Scientist: The target is a NO VEIN domain-containing protein from Actinomycetes.

Target sequence: MAEPRRRRPGRGYRLNTAERLAIEQHAVRLACQYLEELQFTTIKDVGSTESYDIDARKEGQRLYVEVKGTVSAGAEVILTKAEVDLHKACYPNTALIVVHSITLARGEKPVASGGILTVISPWAPGDAALTPIAYRYAVEGH

Starting antibody Fv: VH: EVQLQESGAELVRPGTSVKMSCKAAGYTFKDYVMGWVKQRPGHGLEWIGDILPENGQTNYNEKFKGKATLTADTSSSTAYMQLSSLTSEDSALYYCARAEVKKPSYFDYWGQGTLVTVSA VL: DIVMTQSPASLSASVGETVTITCRASENIFKGLTWYQQKQGKSPQLLVYNANNLGEGVPSRFSGSGSGTQFSLKINSLQPEDFGSYYCQHNLLMSMTFGTGTKLEIK

Co-folded model of the target and the binder:
Amino acid sequence: MAEPRRRRPGRGYRLNTAERLAIEQHAVRLACQYLEELQFTTIKDVGSTESYDIDARKEGQRLYVEVKGTVSAGAEVILTKAEVDLHKACYPNTALIVVHSITLARGEKPVASGGILTVISPWAPGDAALTPIAYRYAVEGH
Amino acid sequence: EVQLQESGAELVRPGTSVKMSCKAAGYTFKDYVMGWVKQRPGHGLEWIGDILPENGQTNYNEKFKGKATLTADTSSSTAYMQLSSLTSEDSALYYCARAEVKKPSYFDYWGQGTLVTVSA
Amino acid sequence: DIVMTQSPASLSASVGETVTITCRASENIFKGLTWYQQKQGKSPQLLVYNANNLGEGVPSRFSGSGSGTQFSLKINSLQPEDFGSYYCQHNLLMSMTFGTGTKLEIK
Repeated sequence: MAEPRRRRPGRGYRLNTAERLAIEQHAVRLACQYLEELQFTTIKDVGSTESYDIDARKEGQRLYVEVKGTVSAGAEVILTKAEVDLHKACYPNTALIVVHSITLARGEKPVASGGILTVISPWAPGDAALTPIAYRYAVEGH
Repeated sequence: EVQLQESGAELVRPGTSVKMSCKAAGYTFKDYVMGWVKQRPGHGLEWIGDILPENGQTNYNEKFKGKATLTADTSSSTAYMQLSSLTSEDSALYYCARAEVKKPSYFDYWGQGTLVTVSA
Repeated sequence: DIVMTQSPASLSASVGETVTITCRASENIFKGLTWYQQKQGKSPQLLVYNANNLGEGVPSRFSGSGSGTQFSLKINSLQPEDFGSYYCQHNLLMSMTFGTGTKLEIK
């Protein structure tokens, strides 16, 4: 069963599931490397069980880190409500890392490389910067 | 247009406390972090701390823990800073400044500053 | 803690000259460097963010460069309104530090 494809507002090119995964894994790898160069120990949320991607720890400090990878310039990213709520609640121990301008070698086994990091920390994803893109609508009335 | 209006100058005695305010207009106050910056004559800028008004979470420069207390009142769109146990080293100009939320954190709009003078 | 050191501490230059001021970080801050301008009696104003991006409305005679630990702010064709103090700033994870400042005086 194929995983749903992610869509981009205003632009129509598509990435398949393997390509999206390659980009995401590459982005998380670069984010961890960046954090480790700053002496953080990183714990990845491999099973997507939390509303963050990385738990980064350094003596007396802890960061909840959201990582977004894209082949584009990274002007916008997609967040879930849970990610927004967690990072507001955990401020100032929060960061957004966007790995943008990733180079993707397409094919049967896609390979992501390169990328430029934009780091926002502490990060508070305020409603002024958010545009809703989906709603859950309850069909059964009460 | 974004505007940050700080409270007026304060002349205070050592050992007392002072509370200053920063009233925001032209944007959704609860959604932007508000920072506070100290500037002494002949000295540079020094970050004190910041606050997320929506939930009151704060981030302090370790140097100012115990000295400064940051609060915010979303109903009045006003951020506050209280300085305690004042000494002559606290005589300074104090800015509030809004942090940019869309790009790496920096202060995009600044208040006019509140001058605090601790009597000599 | 990351220390941000600016040089020179003060600088005098004539209108029309090109000047460069520098900011050094004690640790690698990548491109996480911001420049502010503070004119006499005024609040600081954003000039450059992410080392080399001009703030909105900032004249193109300003440019920022650098990465890692060494950064520069260049002002081409200095104008009378450019005098004042210049500060760099990093925001590297939960920490924020301003540089020591550079005072630019116009002859």

Colleague: Every structure and outcome here comes from a prediction model's assessment of the interface, with nothing measured in a lab.

Scientist: What does H:D50L/H:L52I do? H: and L: mark the antibody's heavy and light chains, each numbered sequentially, and unprefixed residues are the target's.

Colleague: In CDR-H2, H:Asp50 hydrogen-bonds to Tyr91, while H:Leu52 rests against Tyr91 and Ala124. Predicted binding is greatly reduced, and the mutant has no reliable pose. Leucine cannot make that hydrogen bond, which may matter, though either edit could be responsible.

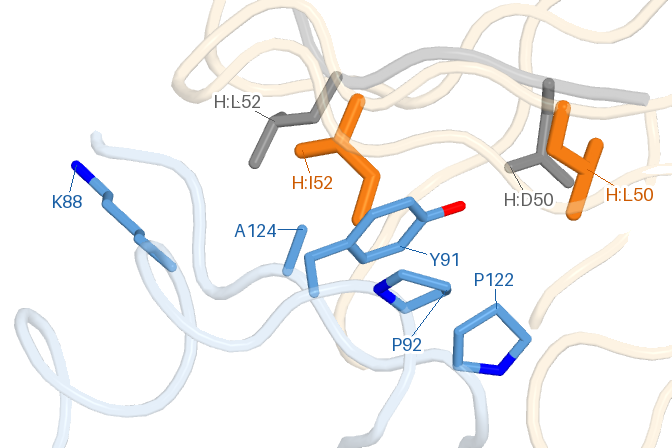
H:D50L/H:L52I, overlaid on the earlier pose near Tyr91 and Ala124, with old side chains gray, new ones orange and target residues blue. These views use one predicted model apiece and draw its polar contacts as dashes; the text counts only contacts that most of the models share.

Scientist: And H:N59V?

Colleague: H:Asn59, also in CDR-H2, lies against Pro92. This mutant is far inferior by the score, and its placement is uncertain. Valine might seem a reasonable neighbor for proline, so that contact doesn't explain the loss.

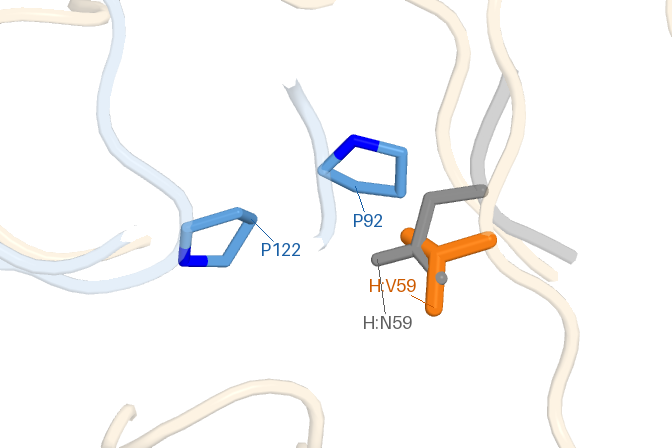
H:N59V beside Pro92 and Pro122.

Scientist: What about L:L93P?

Colleague: L:Leu93 in CDR-L3 sits in a hydrophobic patch formed by Leu35, Leu38, Phe40 and Leu63. Predicted binding is sharply reduced, with no dependable pose. Proline has less reach, lacks a backbone NH and constrains the loop, any of which could spoil the fit.

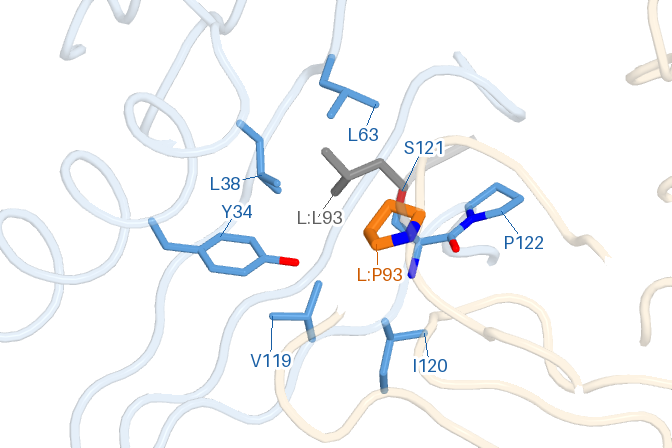
L:L93P, overlaid on the earlier pose near Leu38, Leu63 and Ser121.

Scientist: How does H:V33F/L:L93F fare?

Colleague: H:Val33 in CDR-H1 touches Tyr91, and L:Leu93 occupies that hydrophobic patch. The pair is far inferior by the score, and the model cannot place it confidently. A ring at H:33 might crowd Tyr91, but this mutant doesn't separate the two edits.

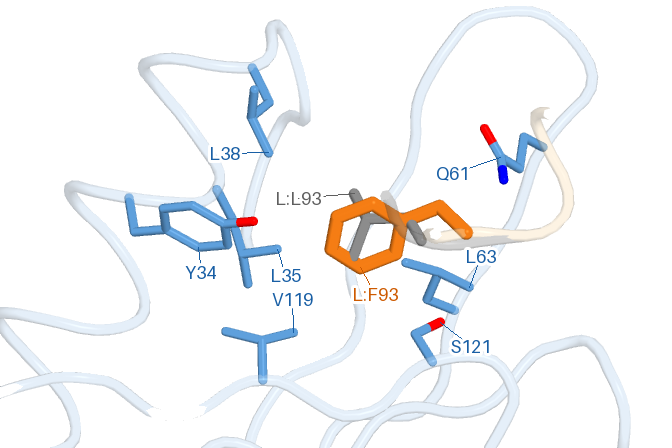
L:L93F among Tyr34, Leu35, Leu38 and Leu63.

Scientist: What happens with H:K30N/H:N55E?

Colleague: H:Lys30 in CDR-H1 forms a salt bridge with Asp127, and H:Asn55 in CDR-H2 hydrogen-bonds to the backbone of Lys88. Predicted binding is heavily reduced, leaving no trustworthy pose. Asparagine gives up the charge pair, and glutamate cannot donate a side-chain hydrogen bond to a carbonyl. Either could contribute.

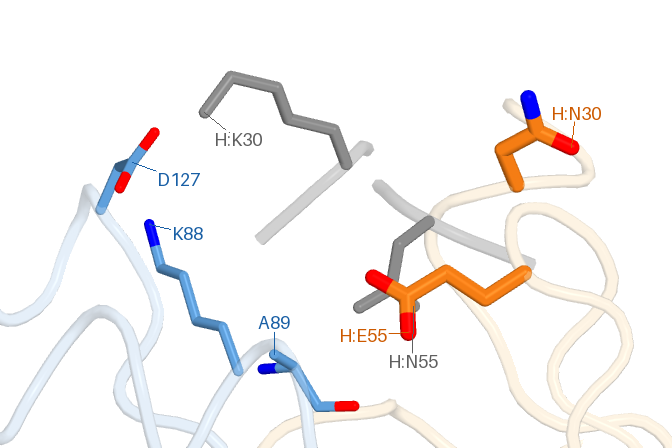
H:K30N/H:N55E near Lys88, Ala89 and Asp127.

Scientist: And H:D31Y?

Colleague: H:Asp31 in CDR-H1 nestles against Gly126, Asp127 and Ala128, hydrogen-bonding to the backbone of the latter two, though it shares Asp127's negative charge. By the score, the mutant is far inferior, with no settled pose. The compact fit and hydrogen bonds probably matter more than relieving the repulsion.

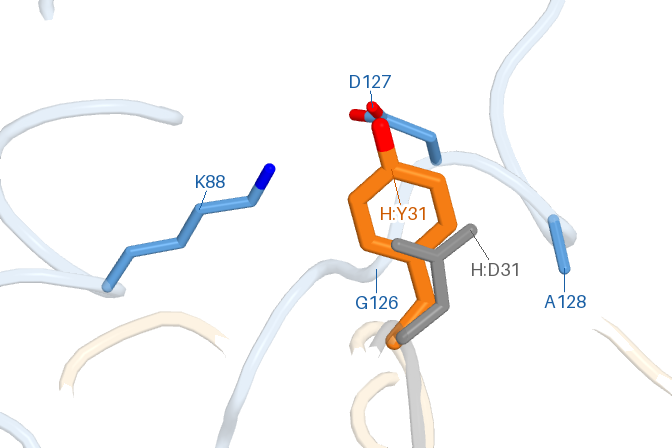
H:D31Y, overlaid on the earlier pose near Gly126, Asp127 and Ala128.

Scientist: What does H:Q57R/L:F30V give?

Colleague: H:Gln57 in CDR-H2 hydrogen-bonds to the backbone of Ala89 and leans on Tyr91. L:Phe30 in CDR-L1 contacts Tyr34. Predicted binding is greatly improved, and this becomes the running best. H:Arg57 still leans on Tyr91 and now bonds to the backbones of both Ala89 and Tyr91. L:Val30 touches Tyr34, Glu37 and Leu38, while L:Glu27 gains a salt bridge with Lys58. Arginine's several donors suit exposed carbonyls, and valine may let its loop settle closer to the helix, but neither edit can take the credit alone.

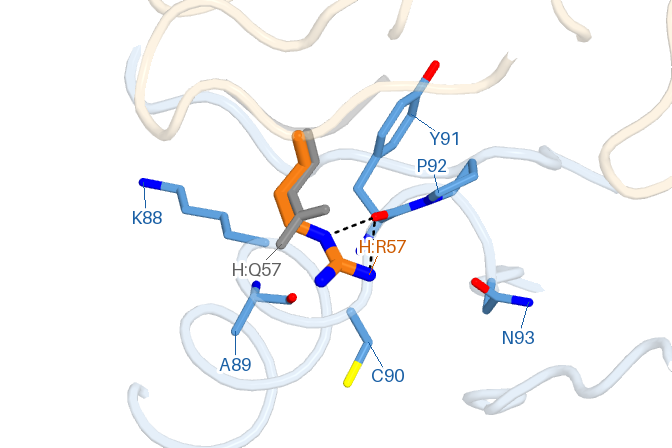
H:Q57R beside Lys88, Ala89, Tyr91 and Pro92.

Scientist: With those edits in place, what about L:I29L/L:L92T?

Colleague: L:Ile29 in CDR-L1 only grazes Leu38, while L:Leu92 in CDR-L3 presses against it. The mutant is far inferior to the running best by the score, and its pose is unreliable. Threonine offers less hydrophobic surface, and the edit at L:29 could shift its loop, but the cause remains open.

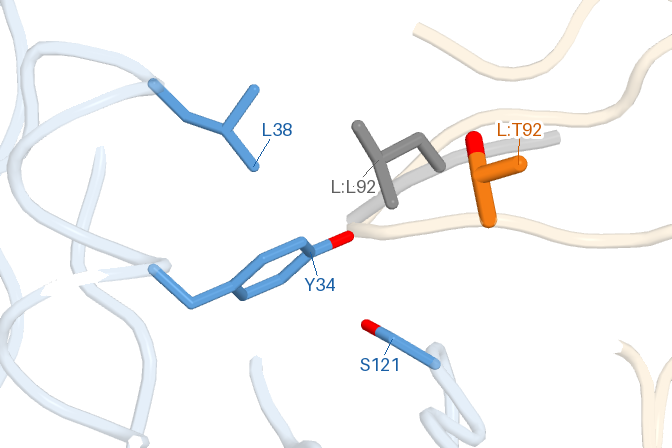
L:L92T near Tyr34, Leu38 and Ser121.

Scientist: How about H:L52I/H:K103Q?

Colleague: H:Leu52 contacts Tyr91 and Ala124, and H:Lys103 in CDR-H3 just brushes Ile120. Predicted binding is much reduced, with no convincing placement. Both mutants containing H:Ile52 do badly, so branching near the backbone may fit poorly here, although each carries another edit.

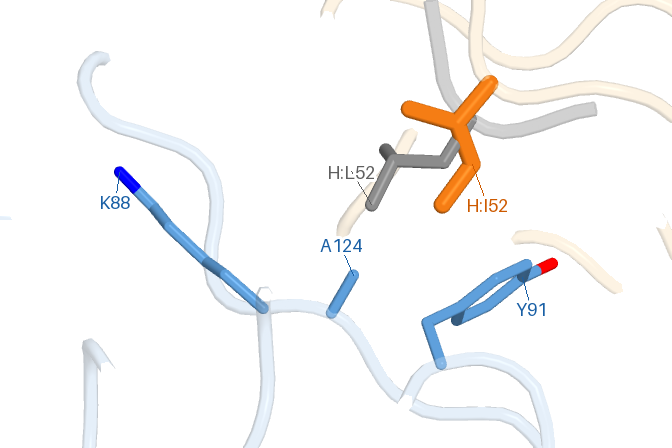
H:L52I near Lys88, Tyr91 and Ala124.

Scientist: And H:L52E/H:N59L?

Colleague: H:Leu52 is still against Tyr91 and Ala124, and H:Asn59 against Pro92. This mutant scores as far inferior, and the model finds no firm pose. Putting a charge on a largely nonpolar surface is plausibly costly, but replacing H:Asn59 may also hurt.

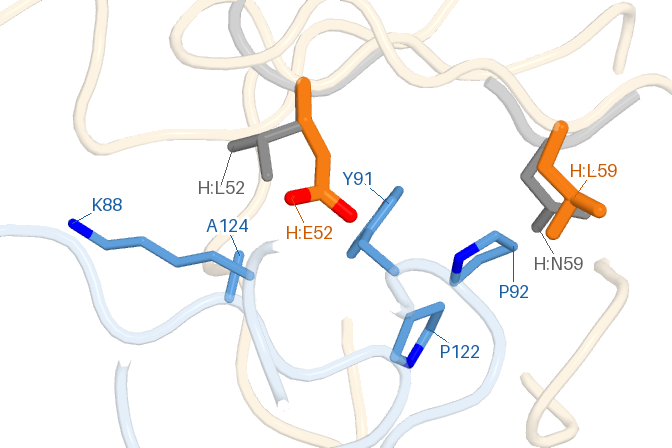
H:L52E/H:N59L, overlaid on the earlier pose near Tyr91, Pro92 and Ala124.

Scientist: What comes of H:N59I/L:L93Y?

Colleague: H:Asn59 touches Pro92, and in the running best L:Leu93 contacts Leu38, Phe40 and Leu63. Predicted binding is reduced. H:Ile59 keeps the Pro92 contact, and L:Tyr93 keeps leucine's partners while adding packing and a hydrogen bond with Tyr34. However, H:Asp50 loses its hydrogen bond to Tyr91. That loss may outweigh the gains, and since every mutant replacing H:Asn59 is inferior by the score, the asparagine may help organize this region.

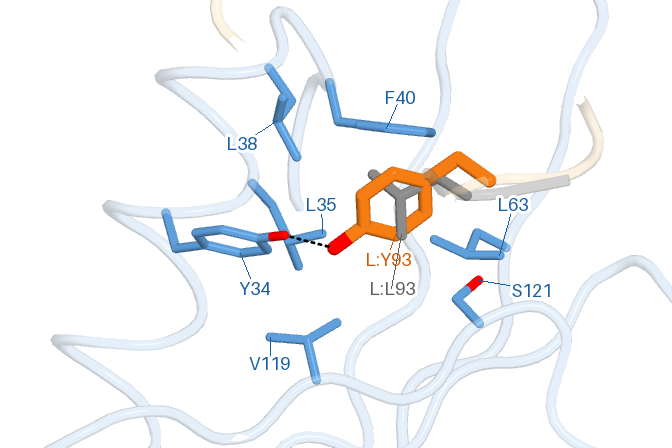
L:L93Y among Tyr34, Leu38, Phe40 and Leu63.

Scientist: What does L:G32N do?

Colleague: L:Gly32 in CDR-L1 has no consistent contact with the target. The mutant is superior by the score and becomes the running best. L:Asn32 hydrogen-bonds to the backbone of Val119, so a short amide probably helps by reaching a strand that glycine cannot. Nearby, L:Asn28 gains packing and a backbone hydrogen bond with Tyr34, and L:Glu27 trades its Lys58 salt bridge for contact with Leu38. H:Asp31 loses its bond to the Asp127 backbone, while H:Glu54 is no longer close to that residue's like charge.

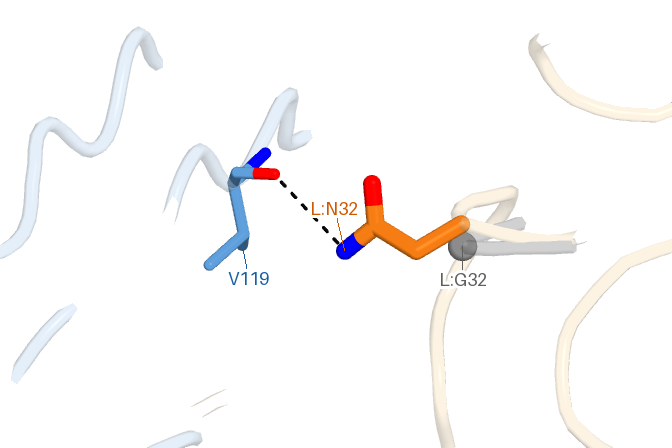
L:G32N beside Val119, with the old binder overlaid on the new pose.

Scientist: Keeping L:Asn32, what about H:E54D/H:P104W?

Colleague: H:Glu54 in CDR-H2 both lies along Lys88 and forms a salt bridge with it. H:Pro104 in CDR-H3 touches Ile120. Here predicted binding is reduced. The shorter H:Asp54 retains the salt bridge but not the packing, and H:Trp104 contacts Thr118 and Val119 instead. H:Ser105 and H:Asp31 gain hydrogen bonds to the target's backbone, but H:Lys30 comes close to the similarly charged Lys88. Contacts from H:Tyr32 to Ala128 and L:Glu27 to Leu38 disappear, as does the L:Asn28 bond to Tyr34. The pair seems to shift the interface at a net cost.

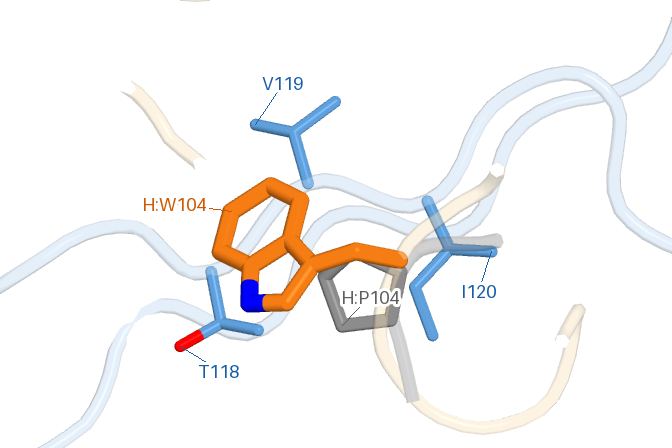
H:P104W beside Thr118, Val119 and Ile120.

Scientist: And H:L52F/L:L93F?

Colleague: H:Leu52 rests on Tyr91 and Ala124. L:Leu93 now contacts Leu38 and hydrogen-bonds to Ser121 through its backbone. Predicted binding is improved, making this the running best. H:Phe52 adds Lys88 and Gly126 to leucine's contacts. L:Phe93 spreads across Tyr34, Leu35, Leu38, Phe40, Leu63, Val119 and Ser121, with its backbone bonding to Ser121 and Gln61. H:Val101 also gains contact with Ala129, though H:Glu54 is near Asp127 again. The rings probably cover these surfaces more fully, but their separate contributions are unknown. Since L:L93F also appears in the poorly scoring mutant with H:V33F, that result may reflect H:Phe33 or the different background.

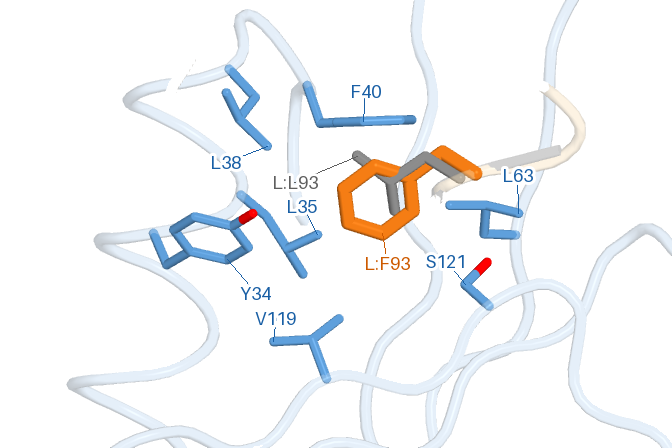
L:L93F among Tyr34, Leu35, Leu38, Phe40, Leu63, Val119 and Ser121.

Scientist: Which design is best overall?

Colleague: The one carrying H:L52F/H:Q57R/L:F30V/L:G32N/L:L93F. It is far superior to the start by the score, and its interface is confidently predicted.

Final sequence: VH: EVQLQESGAELVRPGTSVKMSCKAAGYTFKDYVMGWVKQRPGHGLEWIGDIFPENGRTNYNEKFKGKATLTADTSSSTAYMQLSSLTSEDSALYYCARAEVKKPSYFDYWGQGTLVTVSA VL: DIVMTQSPASLSASVGETVTITCRASENIVKNLTWYQQKQGKSPQLLVYNANNLGEGVPSRFSGSGSGTQFSLKINSLQPEDFGSYYCQHNLFMSMTFGTGTKLEIK

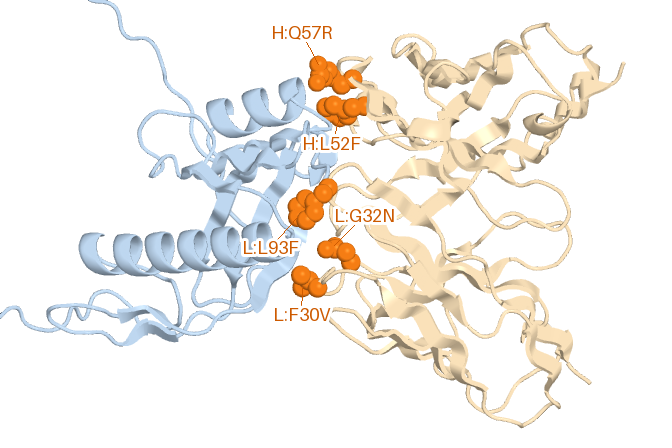
The whole final complex, with the target pale blue, the binder pale orange and side chains that differ from the start as orange spheres.

Scientist: So what does this target want from a binder?

Colleague: The predictions favor covering two surfaces and securing them with hydrogen bonds to the target's backbone. Around Tyr91, the heavy chain does best with an aromatic at H:52, a long hydrogen-bond donor at H:57, small H:Val33, and polar H:Asp50, H:Asn55 and H:Asn59. H:Lys30 and H:Glu54 pair with Asp127 and Lys88, and compact H:Asp31 bonds to the Ala128 backbone. On the light chain, the favored combination has phenylalanine at L:93 in the patch around Leu38, Phe40 and Leu63, hydrophobic L:Leu92 beside it, valine at L:30 against Tyr34, and asparagine at L:32 reaching the Val119 backbone.

The clearest edits to avoid, each tested alone, are proline at L:93, tyrosine at H:31 and valine at H:59. Evidence from paired edits is less certain, but it also argues against isoleucine or an acid at H:52, bulky rings at H:33 or H:104, and giving up the polar contacts at H:30, H:50 and H:55.